Scientist: The target is profilin: MSHLQNLLLDALLGTKHVDSAALINIQEQTVCVASPGFNIMPTDVRTLVNGYAKNPLQARREGLYFKEKDYRCVRADESSLYAKNENGGVIIVKTHLYLIVATYNESMFPSVCVEATEKLGEYLRKKGN

The starting antibody Fv is: VH: QVQLVQSGAEVKKPGSSVKVSCKASGGTILFYGVHWVRQAPGQGLEYLGYIHPFIDHTNYNEKFKGRVTITADKSTSTAYMELSSLRSEDTAVYYCARTGPYESYYSDLYWGQGTMVTVSS VL: DVVMTQSPLSLPVTLGQPASISCRSSQSLVASNGDTLLYWFQQRPGQSPRRLIYKNSNRDSGVPDRFSGSGSGTDFTLKISRVEAEDVGVYYCMQDYQELDTFGQGTKLEIK

Predicted complex (target, then binder):
């Protein structure tokens, strides 16, 4: 499992348009793997799992508060949340077992980050994860 | 350890096209960037472009846009580089290289053995 | 486009002596996370290139400790503390700061 998780993280970071990425186990509410320096706190995990994952429509109204920053929702549904601000953005994709979290900064193409993260979610869902 | 094996040498006429293959064994290209570089005889390395197969994202050196196409077959773990409208100055050894893991692992570039393409009339 | 300029282009060295190769970039290669995205490659005669140094100063696995990389934002140096016969080849710097990589012209190291 950890080898596969590291490969998935490398797939995102290897695009050069993902600044930070992590995989969160929904049921355990734990960070399975995170890119170096991407310190996701328990409060951030609760925001994503108990907030977004359970009620995506709340993010449409209120945006996302994550790692002490506010993000405006670009879109949100049962499978993904994309939010951004003037300094970058965050994409969160839900699978059966995991939330995939990826960020981009102002020097990166948001469309590449978002597409890669969503495709990784589709890949995991097809594998039953 | 991943190995990249490239297709064999080719001799081509000016104006034709060449397609070089790069097959991974002992690993996959699906989750990694695959880069294409060439080296004309007696010259330095010249970057052509890359593909990230997982999302089919490509980017090409502007010098070669319109003539180069980079693709991948995810099921066979094989990348391809096609160069059209060949000229004599396109005579070179063409290399593929796959990226290693991100910085938290001692990442390497895994290079193919090179494919000589000779363009002559 | 980031231009990479190497000097010297030809470097004859006596066995056992040090060698130093310079590389200059047309802009800073320091990423937002503080990493310096500068790489050194060695190409022995008749072989594919091999990475020696990643992120300015880190040796790849299996690279002898006589190789070292150093430098700042735009000025970089590859040093070989004691040149051995197996070190003959061409050395390239490369930037990975922009999406499309670019290489220096290469420095041909030869034994006198």
């Amino acid at each position: 499992m950890s080898h596969l998780q590291n490969l998935l993280l490398d797939a995102l970071l290897g695009t050069k348009h993902v600044d930070s990425a992590a995989l969160i186990n929904i049921q355990e509410q734990t960070v399975c793997v995170a890119s170096p320096g991407f310190n996701i706190m328990p409060t951030d995990v609760r925001t994503l799992v108990n907030g977004y994952a359970k009620n995506p429509l709340q993010a449409r109204r209120e945006g996302l508060y994550f790692k002490e920053k506010d993000y405006r929702c670009v879109r949100a549904d049962e499978s993904s949340l994309y939010a951004k601000n003037e300094n970058g953005g965050v994409i969160i994709v839900k699978t059966h077992l995991y939330l995939i979290v990826a960020t981009y900064n102002e020097s990166m193409f948001p469309s590449v980050c978002v597409e890669a993260t969503e495709k990784l979610g589709e890949y995991l869902r097809k594998k039953g994860n | 350890q991943v190995q990249l094996v490239q297709s064999g040498a080719e001799v081509k006429k000016p104006g034709s096209s060449v397609k070089v293959s790069c097959k991974a064994s002992g690993g996959t290209i699906l989750f990694y960037g695959v880069h294409w570089v060439r080296q004309a005889p007696g010259q330095g390395l010249e970057y052509l472009g890359y593909i990230h197969p997982f999302i089919d994202h490509t980017n090409y050196n502007e010098k070669f846009k319109g003539r180069v196409t980079i693709t991948a077959d995810k099921s066979t773990s094989t990348a391809y580089m096609e160069l059209s409208s060949l000229r004599s100055e396109d005579t070179a050894v063409y290399y593929c290289a796959r990226t290693g893991p991100y910085e938290s692992y001692y990442s390497d570039l895994y290079w193919g053995q090179g494919t000589m393409v000779t363009v002559s009339s | 486009d980031v231009v990479m300029t190497q000097s010297p282009l030809s470097l004859p060295v006596t066995l056992g002596q040090p060698a130093s190769i310079s590389c200059r970039s047309s802009q800073s290669l320091v990423a937002s996370n503080g990493d310096t995205l500068l790489y050194w490659f060695q190409q022995r005669p008749g072989q594919s290139p091999r990475r020696l140094i990643y992120k300015n100063s880190n040796r790849d696995s299996g690279v002898p400790d006589r190789f070292s990389g150093s430098g700042s934002g735009t000025d970089f140096t590859l040093k070989i503390s004691r040149v051995e016969a197996e070190d003959v080849g061409v050395y390239y710097c490369m930037q990975d700061y922009q999406e499309l990589d670019t290489f220096g012209q290469g420095t041909k190291l030869e034994i006198k």

Where do they meet?

Colleague: Mostly on profilin's helices. Heavy F31, Y32, H52 and Y102 contact target residues from L7 to T15, while heavy F54 and I55 lie around target K119. Light D96, E99 and D101 meet the target loop bearing K16 and H17. Numbering is sequential along each chain. All structures and outcomes here are computed predictions, not measurements.

Scientist: Start with heavy H52Y in CDR-H2. The histidine hydrogen-bonds to target A11's backbone and touches A11, G14 and T15.

Colleague: The swap is predicted to be tolerated. Tyrosine bonds to target D10's backbone instead and still touches A11 and T15, apparently an even trade. Only improvements enter the working design, so histidine stays.

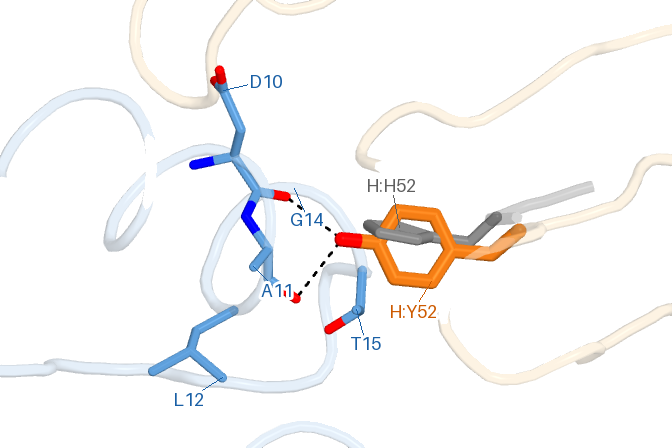
Heavy H52Y beside target D10, A11 and T15, with the old side chain gray, the new one orange and target residues blue. The close-ups each come from a single predicted structure, whose polar contacts are dashed; the text follows the consensus of the predictions, so the two can differ.

Scientist: And heavy Y102S in CDR-H3? The tyrosine rests on target L13, and its backbone bonds to D10.

Colleague: That is predicted to impair binding. The binder's placement becomes uncertain, but serine is plausibly too small to cover the leucine.

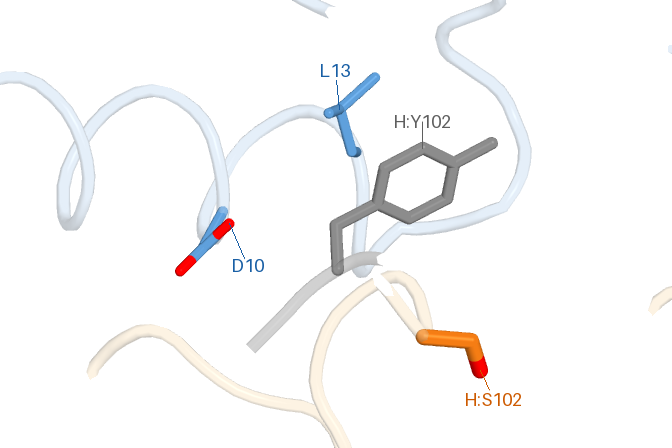
Heavy Y102S with target D10 and L13.

Scientist: Heavy F31, in CDR-H1, lies against target A11 and Y123. What about F31Q?

Colleague: The predicted effect is neutral. The binder shifts, glutamine hydrogen-bonds to target histidine H3, and heavy G33 and H52 bond to target D10. Those bonds may offset the packing lost here and elsewhere.

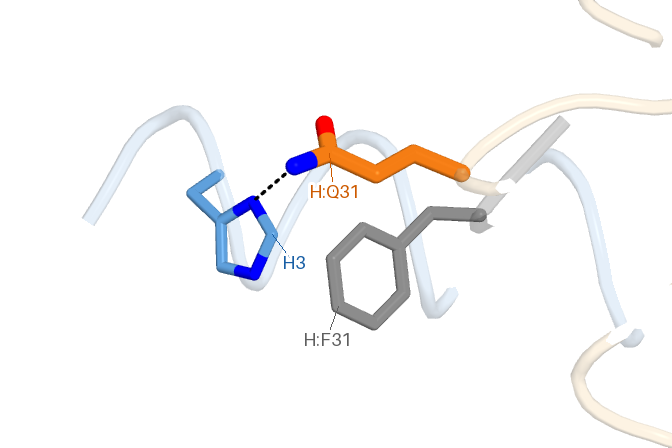
Heavy F31Q near target H3, with the old binder laid onto the new pose.

Scientist: What does heavy S104D do? That CDR-H3 serine has no stable target contact.

Colleague: Affinity is expected to stay about level. Aspartate finds no partner either, which may be why, although light S32 gains a hydrogen bond to target N105.

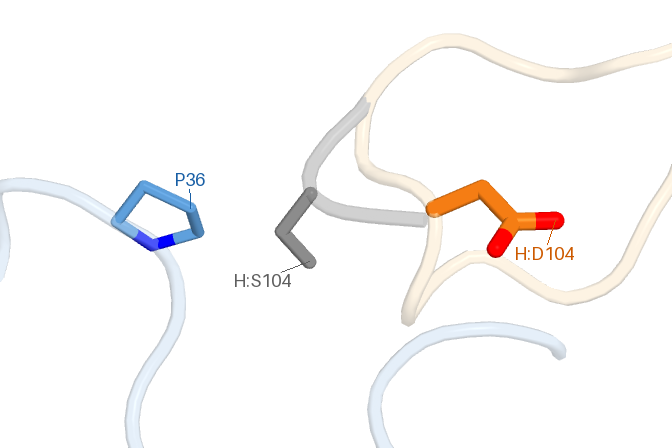
Heavy S104D with target P36.

Scientist: Heavy Y32M replaces a CDR-H1 ring that touches target L7 and D10.

Colleague: It is predicted to be tolerated, without gain. Methionine keeps only the D10 contact, and heavy F54 loses target Y123. New contacts from heavy H52 to target D10's backbone and heavy I55 to target E115 may compensate.

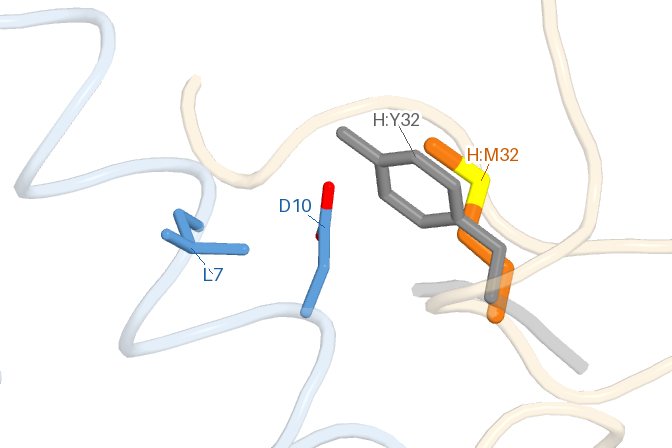
Heavy Y32M beside target L7 and D10.

Scientist: Light S32, in CDR-L1, only grazes target D19 and N105. How does S32I fare?

Colleague: The predicted effect is negative, with no reliable arrangement to inspect. A branched, nonpolar side chain may fit this polar edge poorly.

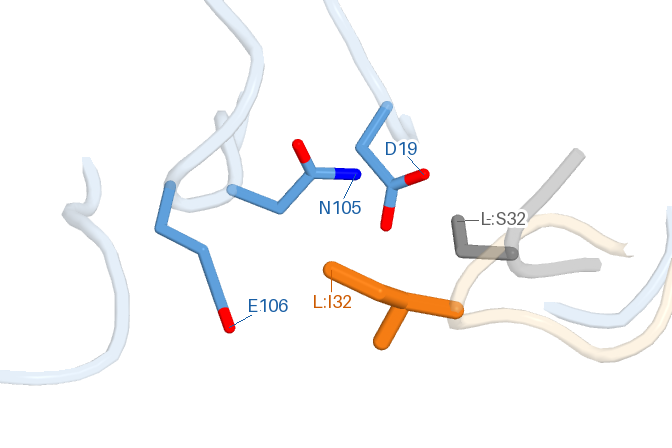
Light S32I near target D19, N105 and E106.

Scientist: And heavy I55L in CDR-H2? Isoleucine sits against target T15, A116 and K119.

Colleague: It is expected to reduce affinity. Leucine's contacts are unresolved, but since the two are equal in size, the position of the branch probably matters.

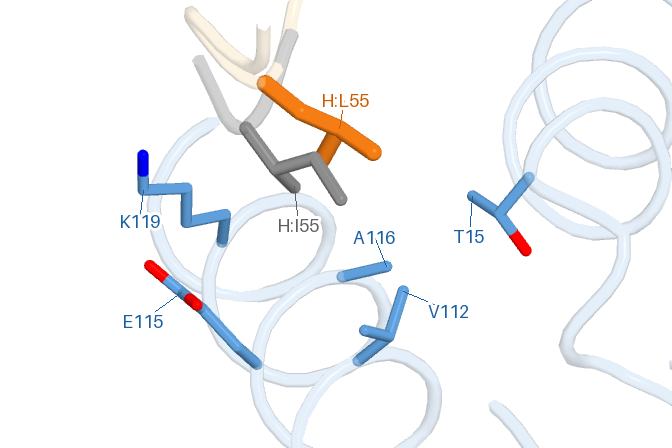
Heavy I55L among target T15, A116 and K119.

Scientist: Return to heavy F31, against target A11 and Y123, with F31R.

Colleague: That is predicted to be severely damaging, and no dependable pose emerges. This largely nonpolar patch may reject a long, charged side chain, whereas neutral glutamine is accommodated by a shift.

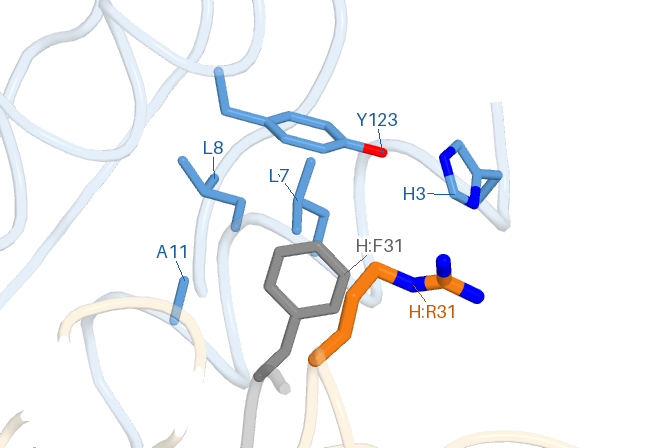
Heavy F31R with target L7, A11 and Y123.

Scientist: What about light S32D, at the serine skimming target D19 and N105?

Colleague: It is predicted to impair binding, and the geometry is unclear. Target D19 could repel aspartate, but given the isoleucine result, limited room may explain both.

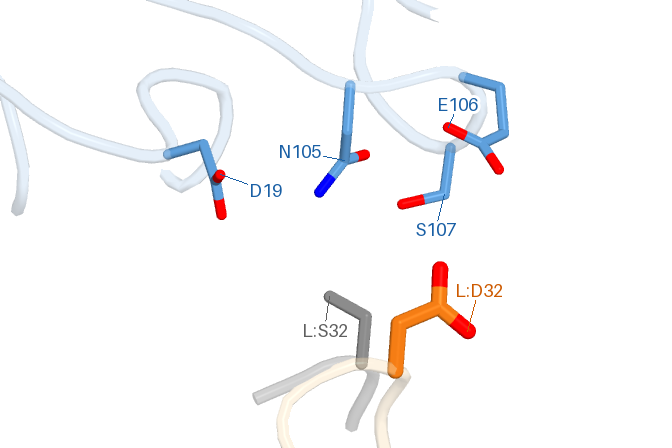
Light S32D laid onto the earlier design's pose, near target D19 and N105.

Scientist: This round combines heavy H52Y + Y102S. The histidine contacts target A11, G14 and T15, and the tyrosine D10 and L13.

Colleague: The pair is predicted to be damaging. Neither new residue can be placed reliably. Judging from the single swaps, losing the heavy Y102 ring is the likely cause.

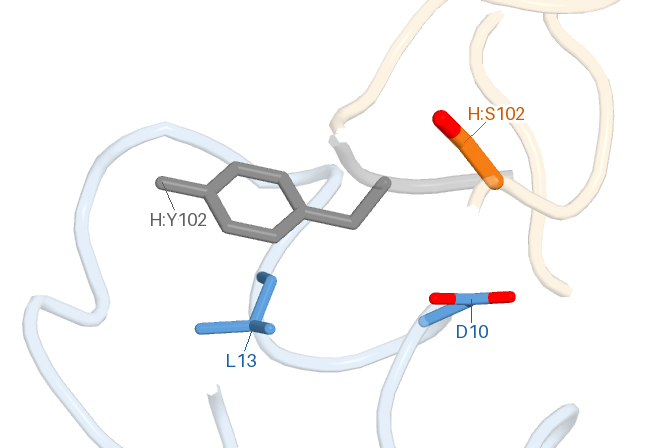
Heavy Y102S beside target D10 and L13, with the variant laid onto the earlier design's pose.

Scientist: Heavy Y105G changes a CDR-H3 tyrosine with no consistent target contact.

Colleague: The swap is predicted to be advantageous, and it joins the working design. Glycine makes no steady contact either, so contacts don't explain this. Perhaps the loop settles more easily with a flexible residue there.

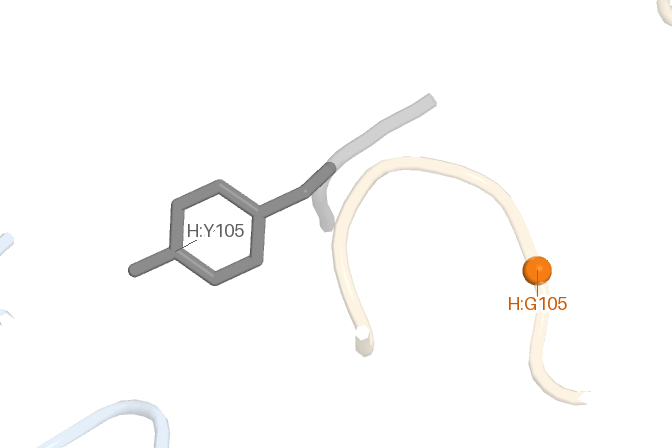
Heavy Y105G, with the old binder laid onto the new pose and no target residue close enough to draw.

Scientist: On that background, what about light E99D in CDR-L3? The glutamate hydrogen-bonds to target H17.

Colleague: It is expected to reduce affinity, so glutamate stays. The shorter aspartate still bonds to H17, leaving no evident reason in the contacts.

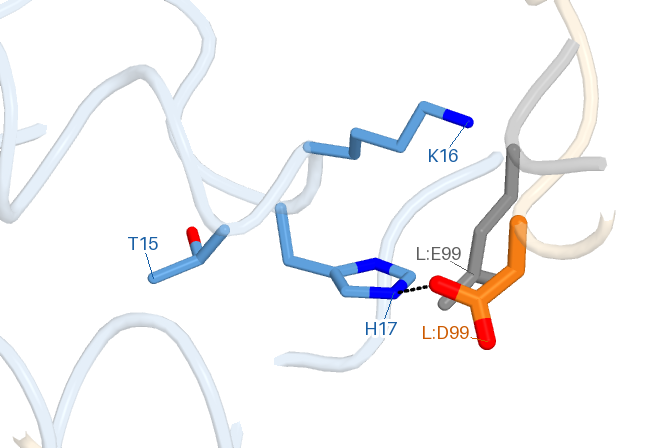
Light E99D with target T15, K16 and H17.

Scientist: And heavy Y50V + light E99Y? The CDR-H2 tyrosine brushes target T15, and the glutamate bonds to target H17.

Colleague: The predicted effect is strongly negative. Valine has no lasting contact, and the new tyrosine leans on H17 without the hydrogen bond. Either loss could matter, and this round cannot separate them.

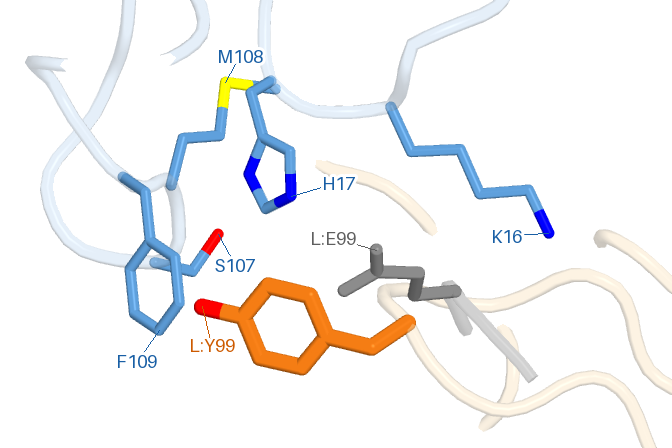
Light E99Y near target K16, H17 and F109.

Scientist: Take heavy D108I + light E99D. The CDR-H3 aspartate has no steady target partner, while the glutamate has its bond to target H17.

Colleague: Together they are predicted to improve binding greatly, and both are carried forward. Light D99 keeps the bond and now nestles against target H17 and F109, while heavy H52 loses target G14. Because E99D alone is unfavorable, heavy D108I seems to contribute, perhaps by altering how the loops sit, but no variant shows it alone.

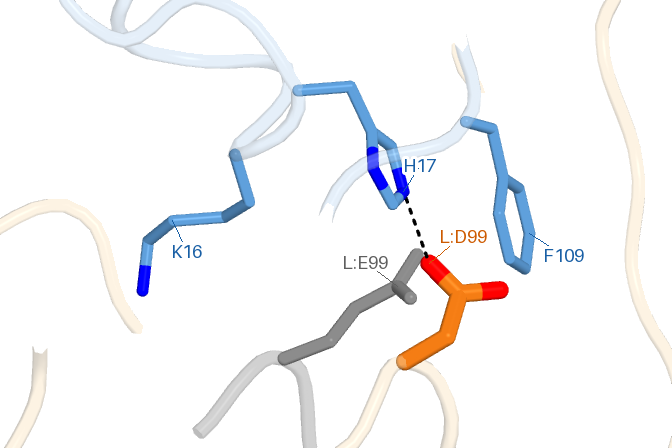
Light E99D beside target K16, H17 and F109.

Scientist: Heavy H52 now touches only target T15. What does H52L do?

Colleague: It is expected to enhance affinity, and enters the working design. Leucine keeps the T15 contact, and heavy I55 gains target V112. With histidine no longer hydrogen-bonding to the target, a nonpolar side chain may better suit threonine's methyl group.

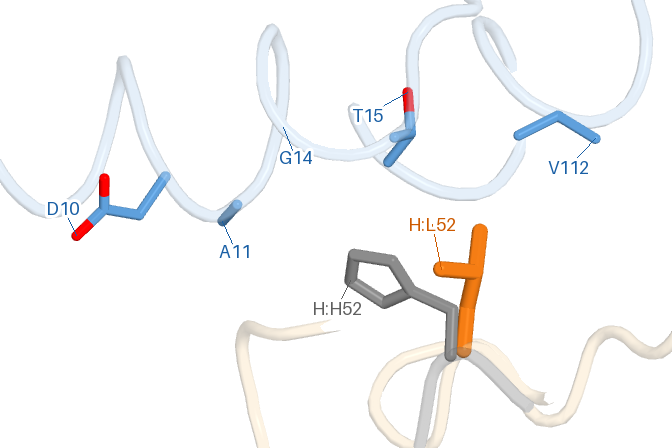
Heavy H52L with target A11, T15 and V112.

Scientist: And heavy L52S, replacing that leucine against target T15?

Colleague: That is predicted to impair binding sharply, so leucine remains. Serine hardly reaches T15, heavy I55 loses target V112 and E115, and heavy Y102 loses target L9, despite new contacts elsewhere with target L7 and D10. Histidine, tyrosine and leucine all reach T15, suggesting this position needs bulk.

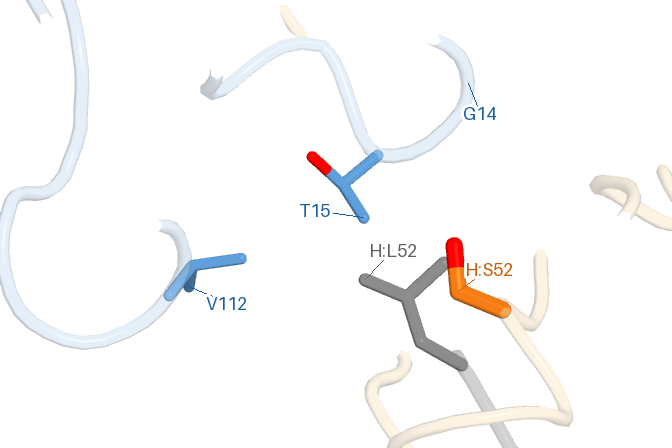
Heavy L52S near target G14, T15 and V112.

Scientist: Light D96, in CDR-L3, lies against target K16 and forms a salt bridge with it. What about D96E?

Colleague: It is predicted to be tolerated, with no advantage, so aspartate stays. Glutamate preserves both interactions, suggesting charge matters more than length here.

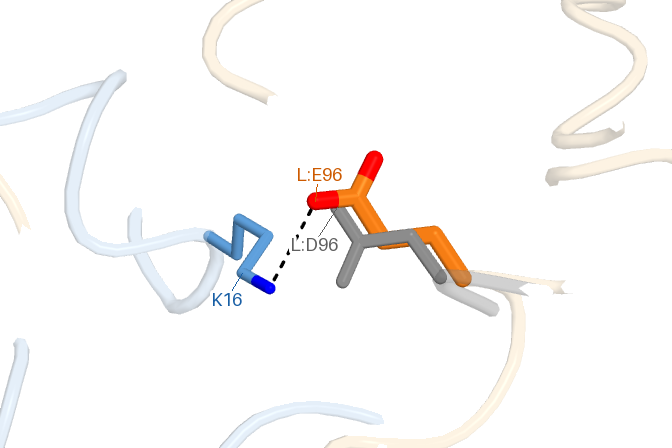
Light D96E with target K16.

Scientist: Which design ranks highest overall?

Colleague: The one with heavy H52L + Y105G + D108I and light E99D, predicted to bind far better than the start, with a confidently modelled interface: VH: QVQLVQSGAEVKKPGSSVKVSCKASGGTILFYGVHWVRQAPGQGLEYLGYILPFIDHTNYNEKFKGRVTITADKSTSTAYMELSSLRSEDTAVYYCARTGPYESGYSILYWGQGTMVTVSS VL: DVVMTQSPLSLPVTLGQPASISCRSSQSLVASNGDTLLYWFQQRPGQSPRRLIYKNSNRDSGVPDRFSGSGSGTDFTLKISRVEAEDVGVYYCMQDYQDLDTFGQGTKLEIK

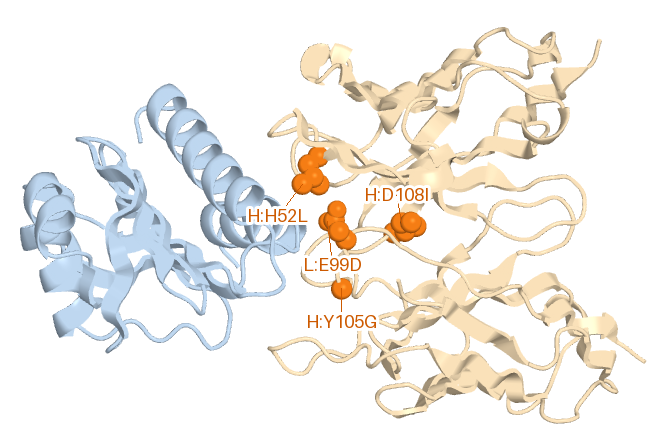
The whole final complex, target pale blue and binder pale orange, with side chains that differ from the start as orange spheres.

Scientist: So what does profilin want from a binder?

Colleague: Across its helices, the predictions favor substantial nonpolar and aromatic side chains: heavy L52 on target T15, heavy F54 on target K119, L120 and Y123, and heavy I55 around target V112 and A116. Heavy Y102 and Y106 add packing and hydrogen bonds around target L9 and D10.

At the loop, they favor acids: light D96 and D101 pairing with target K16, and light D99 bonding to target H17, though that shorter acid is preferred only alongside heavy I108. Away from direct contact, they favor glycine at heavy 105.

They disfavor arginine at heavy 31, serine at heavy 52 or 102, leucine at heavy 55, and isoleucine or aspartate in place of the small, polar light S32.